# Reading a Mixed Greasy and Charged Site: An Antibody Fv on Primosomal Replication Protein N

The target is primosomal replication protein N from Betaproteobacteria, possibly a single domain of it. The binder is an antibody Fv, with heavy chain H: and light chain L:, each numbered sequentially from its first residue.

Target: MNHFTLTAILVSKDAIRFTPAGIPVMHCQLEHSGQANEVGVARKIQMSVEAIAIGPIQKDLEQMDLGAQAVFEGFLAPKTLRNQRLVFHITHIQLKN

Starting binder: VH: EVKLVESGGGLVQPGGSLKLSCATSGFTFSDYMMYWVRQNSEKRLEWVAFISSDGAMTFYADIVKGRFTISRDNAKNTLYLQMSRLKSEDTAMYYCTRLQIDGKGPLGGKNRLADWGQGTLVTVSA VL: DIQMTQTTSSLSASLGDRVTISCRASQDIDDEVNWYQQKPDGTVKLLIFYTDELESGVPSRFSGSGSGTDYSLTISNLEQEDIATYFCQQFLYVNATFGGGTKLEIL

A model of the two together, with the target as the first chain:
């Protein structure tokens, strides 16, 4: 199972691009700021996450304002077969009201 | 085997129009997406326009959008480029190219222009 | 748009030499890099696609390498027919962009 949930702020998003097959693609950067319990200790976590929205979900990302907070669901994958840097592939976005 | 033969280039004044043709043979034209690519006087290669195999989907480089129209006639195995409101910066050798894709995911298609014509020259000069 | 930079515009070498032509992308392009050969008569041929895959009929003395933003074409055992201009291309998206080209001459 490769499924992750991240509460984050949308910090930046790139212009929409299309593959030669016509599939929409949008890269973005997410920022997480929160706390996690580890070995009984709460620790502050602040991190930037490289993310991508491919296909229909790209439209939901396009409609988000920068600075908006949401719960992002998706999976982690290497950037390419030859580059093991992780990218968060967004599959669902739930805005915080 | 695979042949792409461009025609319709020539000398035209700024503001003028030309229609380029690319006659194809040696493959099932209706199965392939196509590109127009141009090479300017500084020898830089630039994509111009894309068309899907059925002609339903098209994309254009920003510098030609609204002025150029890519089209195809699959019954005649011919690709076209209608150029309007031509500018001096449109002066180039125009190549007809065949797109190949063989990846299986939404990304990583191994996209490439596998076949190129010899080109047709368009000169826009006052 | 993604910019592709070939900093070397021309290059001279001798028959039998090994040369490397470099190409840099303005952002990561996920290995979707192609190399094209343009002969002096204007004929353009695909040599390498997806960073390092040889197009059918291309001699094995051509090879490609790279990742991320930095890519290269290597030609081993240079032959007379290798006199050409070599272009890299990113083709991750429909708006494909080309490097400025590297003209190879053989002394």
């Amino acid at each position: 199972m490769n499924h992750f949930t991240l509460t984050a702020i949308l910090v930046s998003k790139d212009a929409i691009r299309f593959t030669p097959a016509g599939i929409p693609v949008m890269h973005c950067q997410l920022e997480h700021s929160g706390q996690a319990n580890e070995v009984g200790v709460a620790r502050k976590i602040q991190m930037s996450v490289e993310a991508i929205a491919i296909g229909p979900i790209q439209k939901d990302l396009e409609q988000m304002d920068l600075g908006a907070q949401a719960v992002f669901e998706g999976f982690l994958a290497p950037k390419t077969l030859r580059n093991q840097r992780l990218v968060f592939h967004i599959t669902h976005i739930q805005l915080k009201n | 085997e695979v042949k792409l033969v461009e025609s319709g280039g020539g000398l035209v004044q700024p503001g003028g129009s030309l229609k380029l043709s690319c006659a194809t043979s040696g493959f099932t034209f209706s199965d392939y997406m196509m590109y127009w690519v141009r090479q300017n006087s500084e020898k830089r290669l630039e994509w111009v326009a894309f068309i899907s195999s059925d002609g339903a989907m098209t994309f254009y480089a920003d510098i030609v959008k609204g002025r150029f129209t890519i089209s195809r006639d699959n019954a005649k195995n011919t690709l076209y480029l209608q150029m309007s409101r031509l500018k001096s910066e449109d002066t180039a050798m125009y190549y007809c190219t065949r797109l190949q894709i063989d990846g299986k995911g939404p990304l990583g298609g191994k996209n490439r222009l596998a076949d190129w014509g010899q080109g047709t020259l368009v000169t826009v000069s006052a | 748009d993604i910019q592709m930079t070939q900093t070397t515009s021309s290059l001279s070498a001798s028959l039998g030499d090994r040369v490397t032509i470099s190409c840099r992308a303005s952002q990561d392009i996920d290995d979707e890099v192609n190399w094209y050969q343009q002969k002096p008569d204007g004929t353009v041929k695909l040599l390498i696609f997806y960073t390092d895959e040889l197009e059918s009929g291309v001699p094995s003395r051509f090879s490609g390498s790279g990742s991320g933003t930095d890519y290269s074409l290597t030609i081993s055992n240079l032959e007379q027919e290798d006199i050409a201009t070599y272009f890299c291309q990113q083709f991750l998206y429909v708006n494909a962009t080309f490097g400025g080209g590297t003209k190879l001459e053989i002394l």

The site poses a mixed problem. Its strands offer greasy side chains (Phe18, Ile23, Val25, Ile54), and a loop adds Pro20 and Ala21, which have little to grip but surface and backbone. Around these sit positive charges: Arg17, Lys79 and Arg82. A binder must cover the greasy part while satisfying the charged part.

Structures and outcomes alike are computed from modelled interfaces, not measured by experiment. Each candidate is compared with the parent, the best design so far.

## L:Glu32Gln

L:Glu32 sits in CDR-L1 and has no steady contact with the target. The swap removes its negative charge but keeps its approximate size. Which better describes the L:Glu32Gln candidate: a stronger binder than the parent, or a weaker one?

Result: A stronger binder, by prediction, and it becomes the parent. L:Gln32 makes no steady target contact either, so the contacts don't explain the gain.

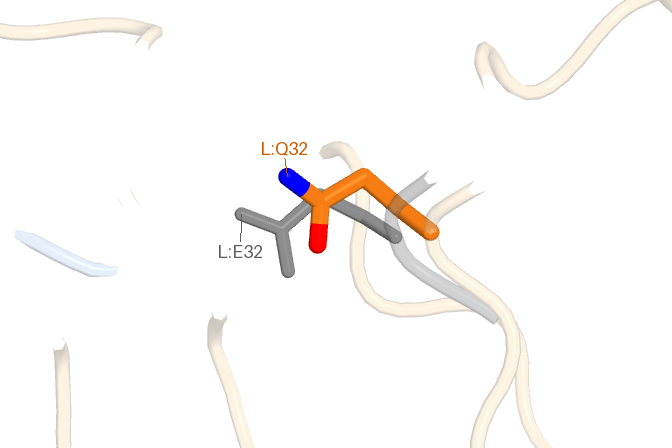
L:Glu32Gln, with the old side chain gray and the new one orange; no target residue (these would be blue) is close enough to be drawn. The close-ups each come from a single predicted structure, whose polar contacts are dashed; the text counts only contacts that most of the models share.

## H:Phe50Asn

H:Phe50, in CDR-H2, lightly touches target Pro20, Ala21 and Gly22. The swap puts a small polar side chain there. Evaluate its effect on the affinity of the binder for the target.

Result: No discernible effect on predicted affinity; the parent stays. H:Asn50 grazes only Pro20, and H:Ile101 loses its packing there, but H:Tyr35 gains a hydrogen bond to the Pro20 backbone. That new bond may offset the lost greasy contact.

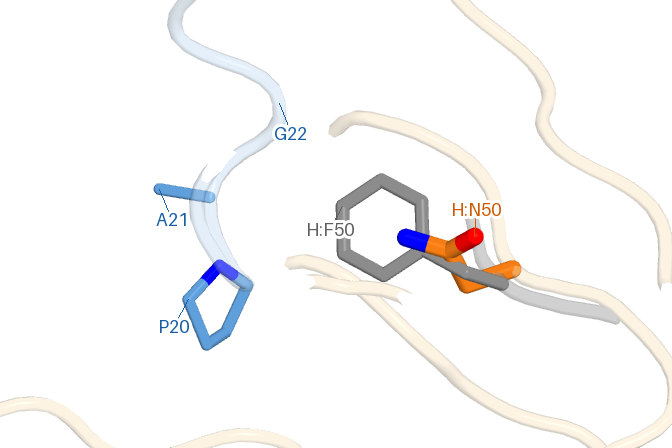
H:Phe50Asn near target Pro20, Ala21 and Gly22.

## H:Tyr35Gly + H:Ile101Pro

H:Tyr35 (CDR-H1) lightly touches target Pro20, while H:Ile101 (CDR-H3) packs against Pro20 and Ala21. We would like to know, if possible, whether this double swap should be considered a downgrade from the parent.

Result: Yes, a large downgrade in the predictions; the parent stays. The modelled placement is too uncertain for new contacts to be read. Both swaps remove greasy surface, a plausible cost beside Pro20, but the pair can't be separated.

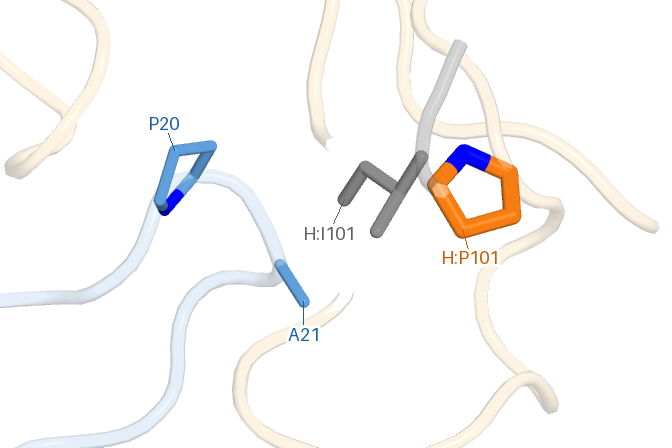
H:Ile101Pro near target Pro20 and Ala21.

## L:Tyr50Phe + L:Asp52Glu

Both residues sit in CDR-L2. L:Tyr50 packs on target Leu81 and Arg82, its side chain hydrogen-bonds to the Leu81 backbone, and its own backbone bonds to Arg82. L:Asp52 forms a salt bridge with Arg82. Would this candidate bind the target less well than the parent?

Result: Yes, less well, as modelled; the parent stays. L:Glu52 keeps the salt bridge, but L:Phe50 holds only the Leu81 packing. New hydrogen bonds from L:Gly66 to Arg82 and L:Tyr93 to His27 don't rescue it. The lost tyrosine hydroxyl may contribute, though the swaps came together.

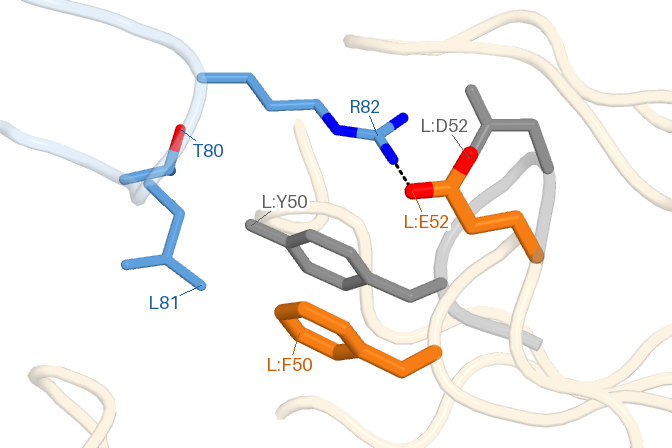
L:Tyr50Phe and L:Asp52Glu near target Thr80, Leu81 and Arg82.

## H:Leu99Ile + L:Tyr50Met

H:Leu99, in CDR-H3, packs on target Pro20. L:Tyr50 makes the Leu81 and Arg82 contacts just described. Is binding to the target preserved in this candidate?

Result: No, it's reduced in the predictions; the parent stays. Neither new residue holds a steady contact, and H:Met33 and H:Ile101 both lose Ala21. H:Phe50 now packs on Pro20 and L:Tyr93 on Val25. Methionine has no hydroxyl to replace tyrosine's polar contact, but either swap could be responsible.

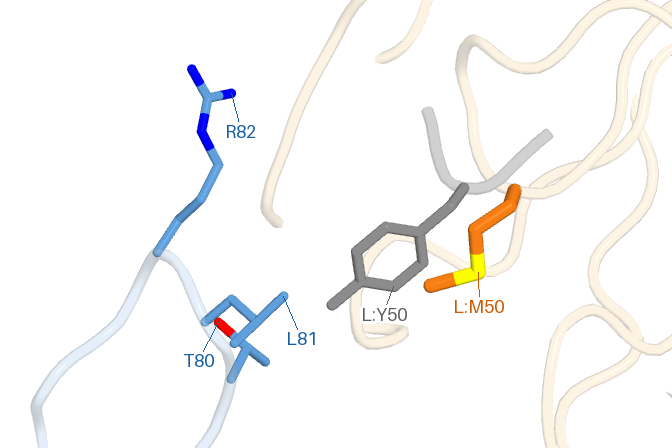
L:Tyr50Met near target Thr80, Leu81 and Arg82.

## H:Met57Arg + H:Gly108Thr

H:Met57 (CDR-H2) packs on target Gly22, which has no side chain to pack against. H:Gly108 (CDR-H3) has no steady contact. Which better describes this candidate: a stronger binder than the parent, or a weaker one?

Result: A stronger binder, by prediction, and the new parent. H:Arg57 hydrogen-bonds to the Ala21 backbone, and H:Thr108 packs on Leu81. A polar side chain reaching exposed backbone is a likely benefit, but the two swaps share the credit.

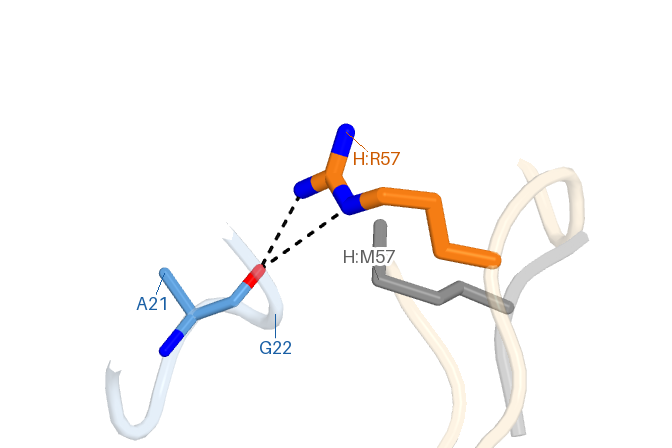
H:Met57Arg near target Ala21 and Gly22.

## L:Thr51Asp + L:Val94Ile

L:Thr51 (CDR-L2) lightly touches target Arg82. L:Val94 (CDR-L3) packs on Phe18 and pairs with it backbone to backbone. Evaluate the effect of this double swap on the affinity of the binder for the target.

Result: No discernible effect on predicted affinity; the parent stays. L:Asp51 gains a salt bridge with Arg82, while L:Ile94 keeps both Phe18 contacts and adds Pro20. Arg82 already has acidic partners, so another may add little.

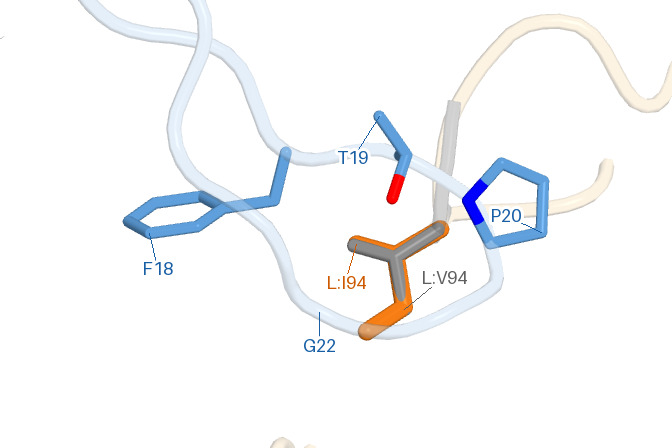
L:Val94Ile near target Phe18, Thr19, Pro20 and Gly22.

## L:Asp31Leu + L:Tyr93Phe

L:Asp31 (CDR-L1) grazes target Thr80 and Arg82; L:Tyr93 (CDR-L3) packs on Arg17 and Phe18. We would like to know whether this candidate should be considered a downgrade from the parent.

Result: Yes, a predicted downgrade; the parent stays. L:Leu31 packs on Arg82 and L:Phe93 keeps its predecessor's packing. Elsewhere, H:Lys110 loses Leu81, L:Tyr50 loses its packing on Arg82, and L:Glu53 loses its salt bridge there. Removing a negative charge beside Arg82 may hurt, but the pair leaves this open.

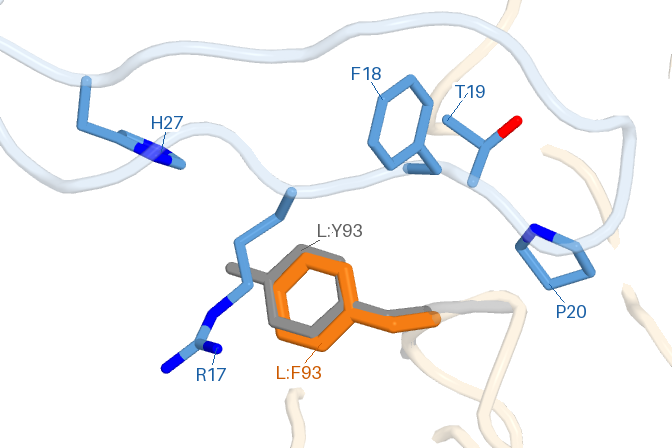
L:Tyr93Phe near target Arg17, Phe18, Thr19, Pro20 and His27.

## H:Leu107Val + L:Phe91Gly

H:Leu107 (CDR-H3) packs on target Ile54, and L:Phe91 (CDR-L3) packs on Pro20. Both swaps shrink a greasy side chain, the second to nothing. Would this candidate bind the target less well than the parent?

Result: Yes, far less well, as modelled; the parent stays. H:Val107 still packs on Ile54, but L:Gly91 merely grazes Pro20 and L:Tyr93 loses Phe18. H:Arg57 gains a bond to the Gly22 backbone. Lost greasy surface is the likely cost, though its source remains shared.

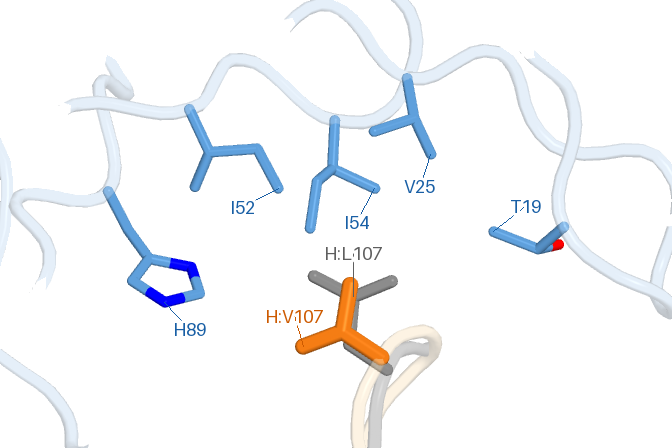
H:Leu107Val near target Thr19, Val25, Ile52, Ile54 and His89.

## H:Tyr35Asn + L:Tyr50Glu

H:Tyr35 lightly touches target Pro20. L:Tyr50 packs on Leu81 and Arg82 and bonds to Arg82 through its backbone. Is binding to the target preserved in this candidate?

Result: Yes, essentially preserved in the predictions; the parent stays. H:Asn35 has no steady contact and L:Glu50 only grazes Leu81. Packing by H:Ile101, H:Thr108 and H:Lys110 is lost, while L:Asp30 reaches Lys79, L:Asp31 reaches Arg82 and H:Arg57 bonds to the Gly22 backbone. Added negative charge near Arg82 may compensate for lost packing.

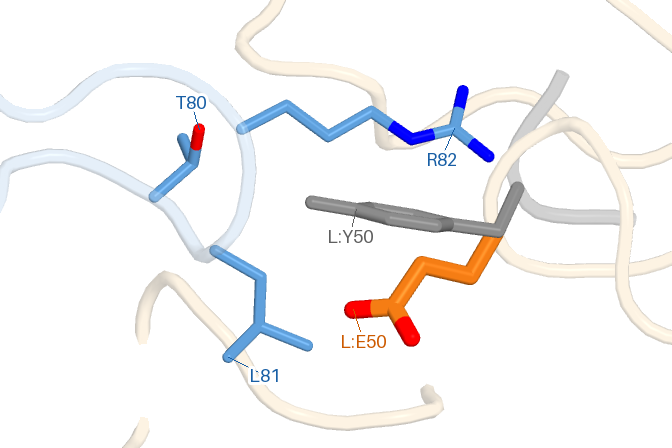
L:Tyr50Glu near target Thr80, Leu81 and Arg82.

## H:Phe59Met + L:Leu92Tyr

H:Phe59 (CDR-H2) packs on target Phe18 and Gly22; L:Leu92 (CDR-L3) grazes Thr19 and Pro20. Which better describes this candidate: a stronger binder than the parent, or a weaker one?

Result: Neither; it is predicted to bind equivalently, and the parent stays. H:Met59 keeps Phe18 but not Gly22, and L:Tyr92 makes only light contacts. H:Tyr35 and L:Tyr50 gain bonds to the backbones of Pro20 and Leu81, while H:Ile101 loses Pro20. Methionine is still greasy enough to cover Phe18.

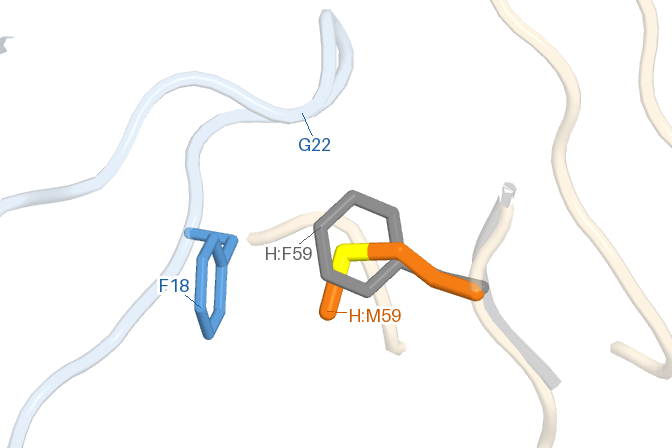
H:Phe59Met near target Phe18 and Gly22.

## L:Asp30Ile + L:Tyr50Phe

L:Asp30 (CDR-L1) packs on target Thr80, close to Lys79. L:Tyr50 contacts Leu81 and Arg82. Evaluate the effect of this double swap on the affinity of the binder for the target.

Result: Predicted affinity decreases; the parent stays. L:Ile30 only grazes Lys79 and Thr80, and L:Phe50 has no steady contact. H:Met33 and H:Phe50 also lose packing, despite gains at Ile23, Val25 and the Pro20 backbone. Isoleucine can't offer lysine a negative charge, a possible part of the loss.

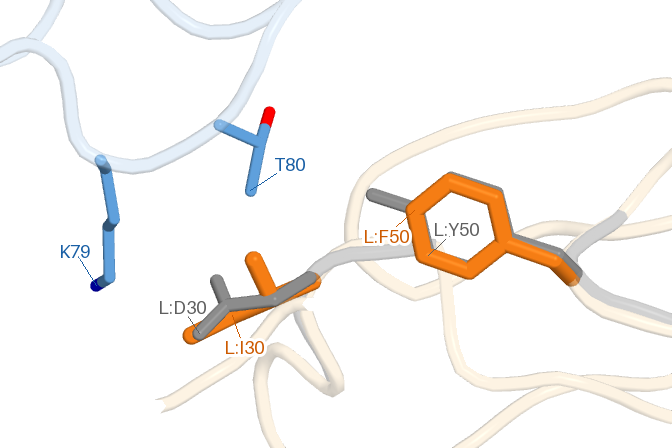
L:Tyr50Phe and L:Asp30Ile near target Lys79 and Thr80, with the old binder laid onto the new pose.

## L:Glu53Ile

L:Glu53, in CDR-L2, forms a salt bridge with target Arg82. The swap replaces its charge with a greasy side chain. We would like to know whether this candidate should be considered a downgrade from the parent.

Result: No, essentially a lateral move in the predictions; the parent stays. L:Ile53 only brushes Arg82. L:Asp52 can also pair with that arginine, which may make this salt bridge dispensable.

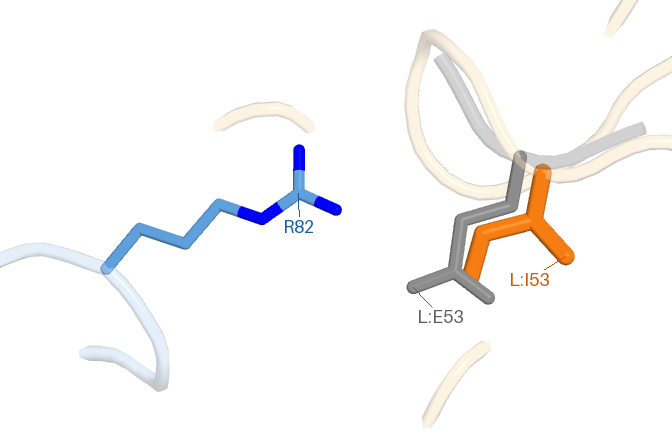
L:Glu53Ile near target Arg82.

## H:Tyr35Trp + H:Pro106Leu

H:Tyr35 grazes target Pro20, and H:Pro106 (CDR-H3) packs on Ile54. Would this candidate bind the target less well than the parent?

Result: No, about as well, as modelled; the parent stays. H:Trp35 still grazes Pro20, H:Leu106 packs on Ile23 instead of Ile54, and H:Ile101 loses Pro20. Leucine stays greasy, which suits either isoleucine.

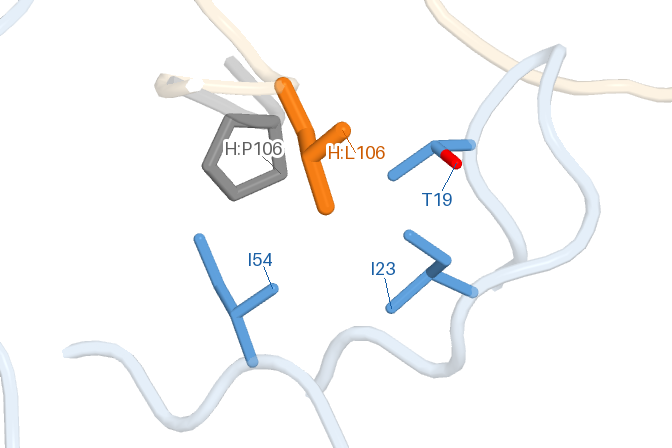
H:Pro106Leu near target Thr19, Ile23 and Ile54.

## H:Thr108Ile + L:Asp52Tyr

H:Thr108 packs on target Leu81, and L:Asp52 forms a salt bridge with Arg82. Is binding to the target preserved in this candidate?

Result: Yes, essentially preserved in the predictions; the parent stays. H:Ile108 has no steady contact, and L:Tyr52 packs on Arg82. Several other packing contacts disappear, but L:Asp31 now forms a salt bridge with Arg82 and L:Gly66 a backbone bond. A substitute acidic partner may soften the loss.

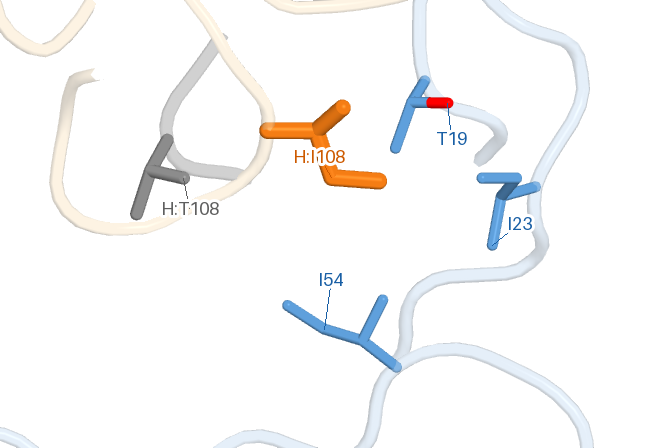
H:Thr108Ile near target Thr19, Ile23 and Ile54, with the old binder laid onto the new pose.

## L:Asp30Glu + L:Asn95Pro

L:Asp30 packs on target Thr80; L:Asn95 (CDR-L3) has no steady contact. The first swap lengthens an acidic side chain, and the second brings in a rigid residue. Which better describes this candidate: a stronger binder than the parent, or a weaker one?

Result: A stronger binder, by prediction, and the new parent. L:Glu30 still packs on Thr80, and L:Pro95 touches nothing steadily. H:Tyr35 and H:Arg57 gain bonds to the backbones of Pro20 and Gly22, and L:Tyr93 packs on Val25, while H:Ile101 and H:Lys110 lose packing. Keeping the negative charge near Lys79 is compatible with the gain, but neither swap can be credited alone.

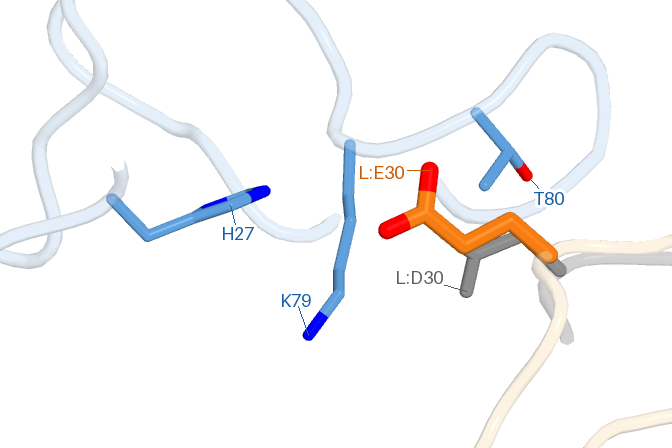
L:Asp30Glu near target His27, Lys79 and Thr80.

## L:Val94Trp

L:Val94 packs on target Phe18 and pairs with its backbone. The swap introduces a much larger aromatic side chain. Evaluate its effect on the affinity of the binder for the target.

Result: Predicted affinity decreases; the parent stays. L:Trp94 keeps both Phe18 contacts, but L:Tyr93 loses Phe18 and Val25, and H:Phe50 loses Gly22. Gains at Thr19, Leu81 and Arg17 don't compensate. The side chain's bulk probably disturbs its neighbors.

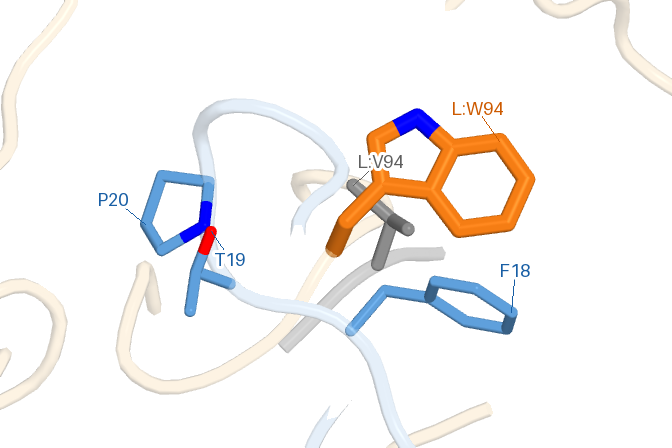
L:Val94Trp near target Phe18, Thr19 and Pro20.

## H:Met33His + L:Phe91Leu

H:Met33 (CDR-H1) packs on target Ala21, and L:Phe91 packs on Pro20. We would like to know whether this candidate should be considered a downgrade from the parent.

Result: No, a predicted upgrade, and it becomes the parent. H:His33 only grazes Ala21, but L:Leu91 still packs on Pro20. L:Val94 also reaches Pro20, H:Lys110 packs on Leu81, and L:Gln27 hydrogen-bonds to Arg17, against some losses at Gly22. Leucine preserves greasy cover, though the pair shares the credit.

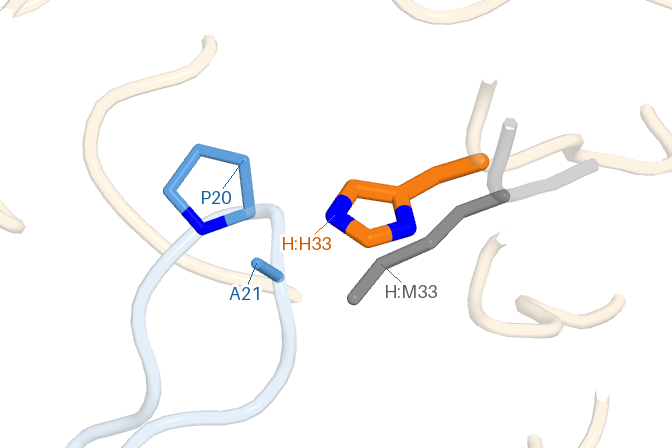
H:Met33His near target Pro20 and Ala21.

## The best design

The last parent is the overall best, predicted to be far better than the start. It carries L:Glu32Gln, H:Met57Arg, H:Gly108Thr, L:Asp30Glu, L:Asn95Pro, H:Met33His and L:Phe91Leu.

Final binder: VH: EVKLVESGGGLVQPGGSLKLSCATSGFTFSDYHMYWVRQNSEKRLEWVAFISSDGARTFYADIVKGRFTISRDNAKNTLYLQMSRLKSEDTAMYYCTRLQIDGKGPLTGKNRLADWGQGTLVTVSA VL: DIQMTQTTSSLSASLGDRVTISCRASQDIEDQVNWYQQKPDGTVKLLIFYTDELESGVPSRFSGSGSGTDYSLTISNLEQEDIATYFCQQLLYVPATFGGGTKLEIL

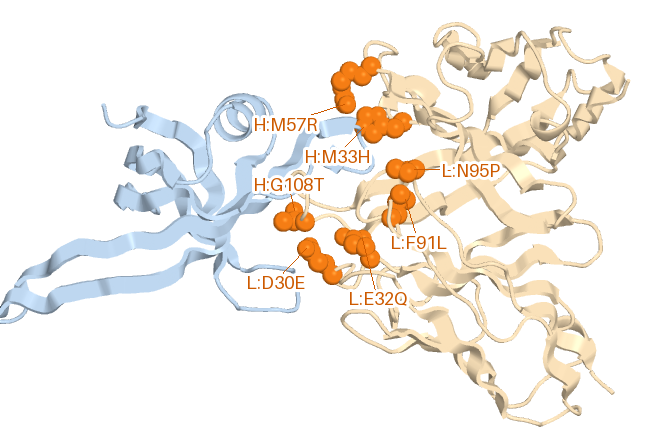
The whole final complex, with the target pale blue, the binder pale orange, and the side chains that differ from the start as orange spheres.

## What this target wants from a binder

The predictions favor greasy cover over Phe18, Pro20 and the Ile23, Val25 and Ile54 patch. H:Phe59, H:Leu99, H:Pro106, H:Leu107 and L:Leu91 provide it in the final model. Similar greasy replacements are often tolerated, as at H:59 and H:106, while glycine at L:91 appears only in a much weaker pair. L:94 suits a modest side chain: valine works, isoleucine is tolerated in a pair, and tryptophan alone is worse.

Around Pro20 and Ala21, polar side chains that reach the backbone look useful. H:Arg57 does this in the final model, as does H:Tyr35, although H:35 also tolerates asparagine or tryptophan in pairs.

Near Lys79 and Arg82, the predictions favor acidic side chains, with some redundancy. L:Glu30, L:Asp52 and L:Glu53 fill this role, yet losing the charge at L:53 alone costs nothing discernible. L:Tyr50 is less clear: phenylalanine and methionine occur in weaker pairs, glutamate in a neutral one.

Best avoided are bulk at L:94 and, more tentatively, the combinations H:Tyr35Gly with H:Ile101Pro and H:Leu107Val with L:Phe91Gly. The gain from L:Glu32Gln is a reminder that contacts alone don't explain every prediction.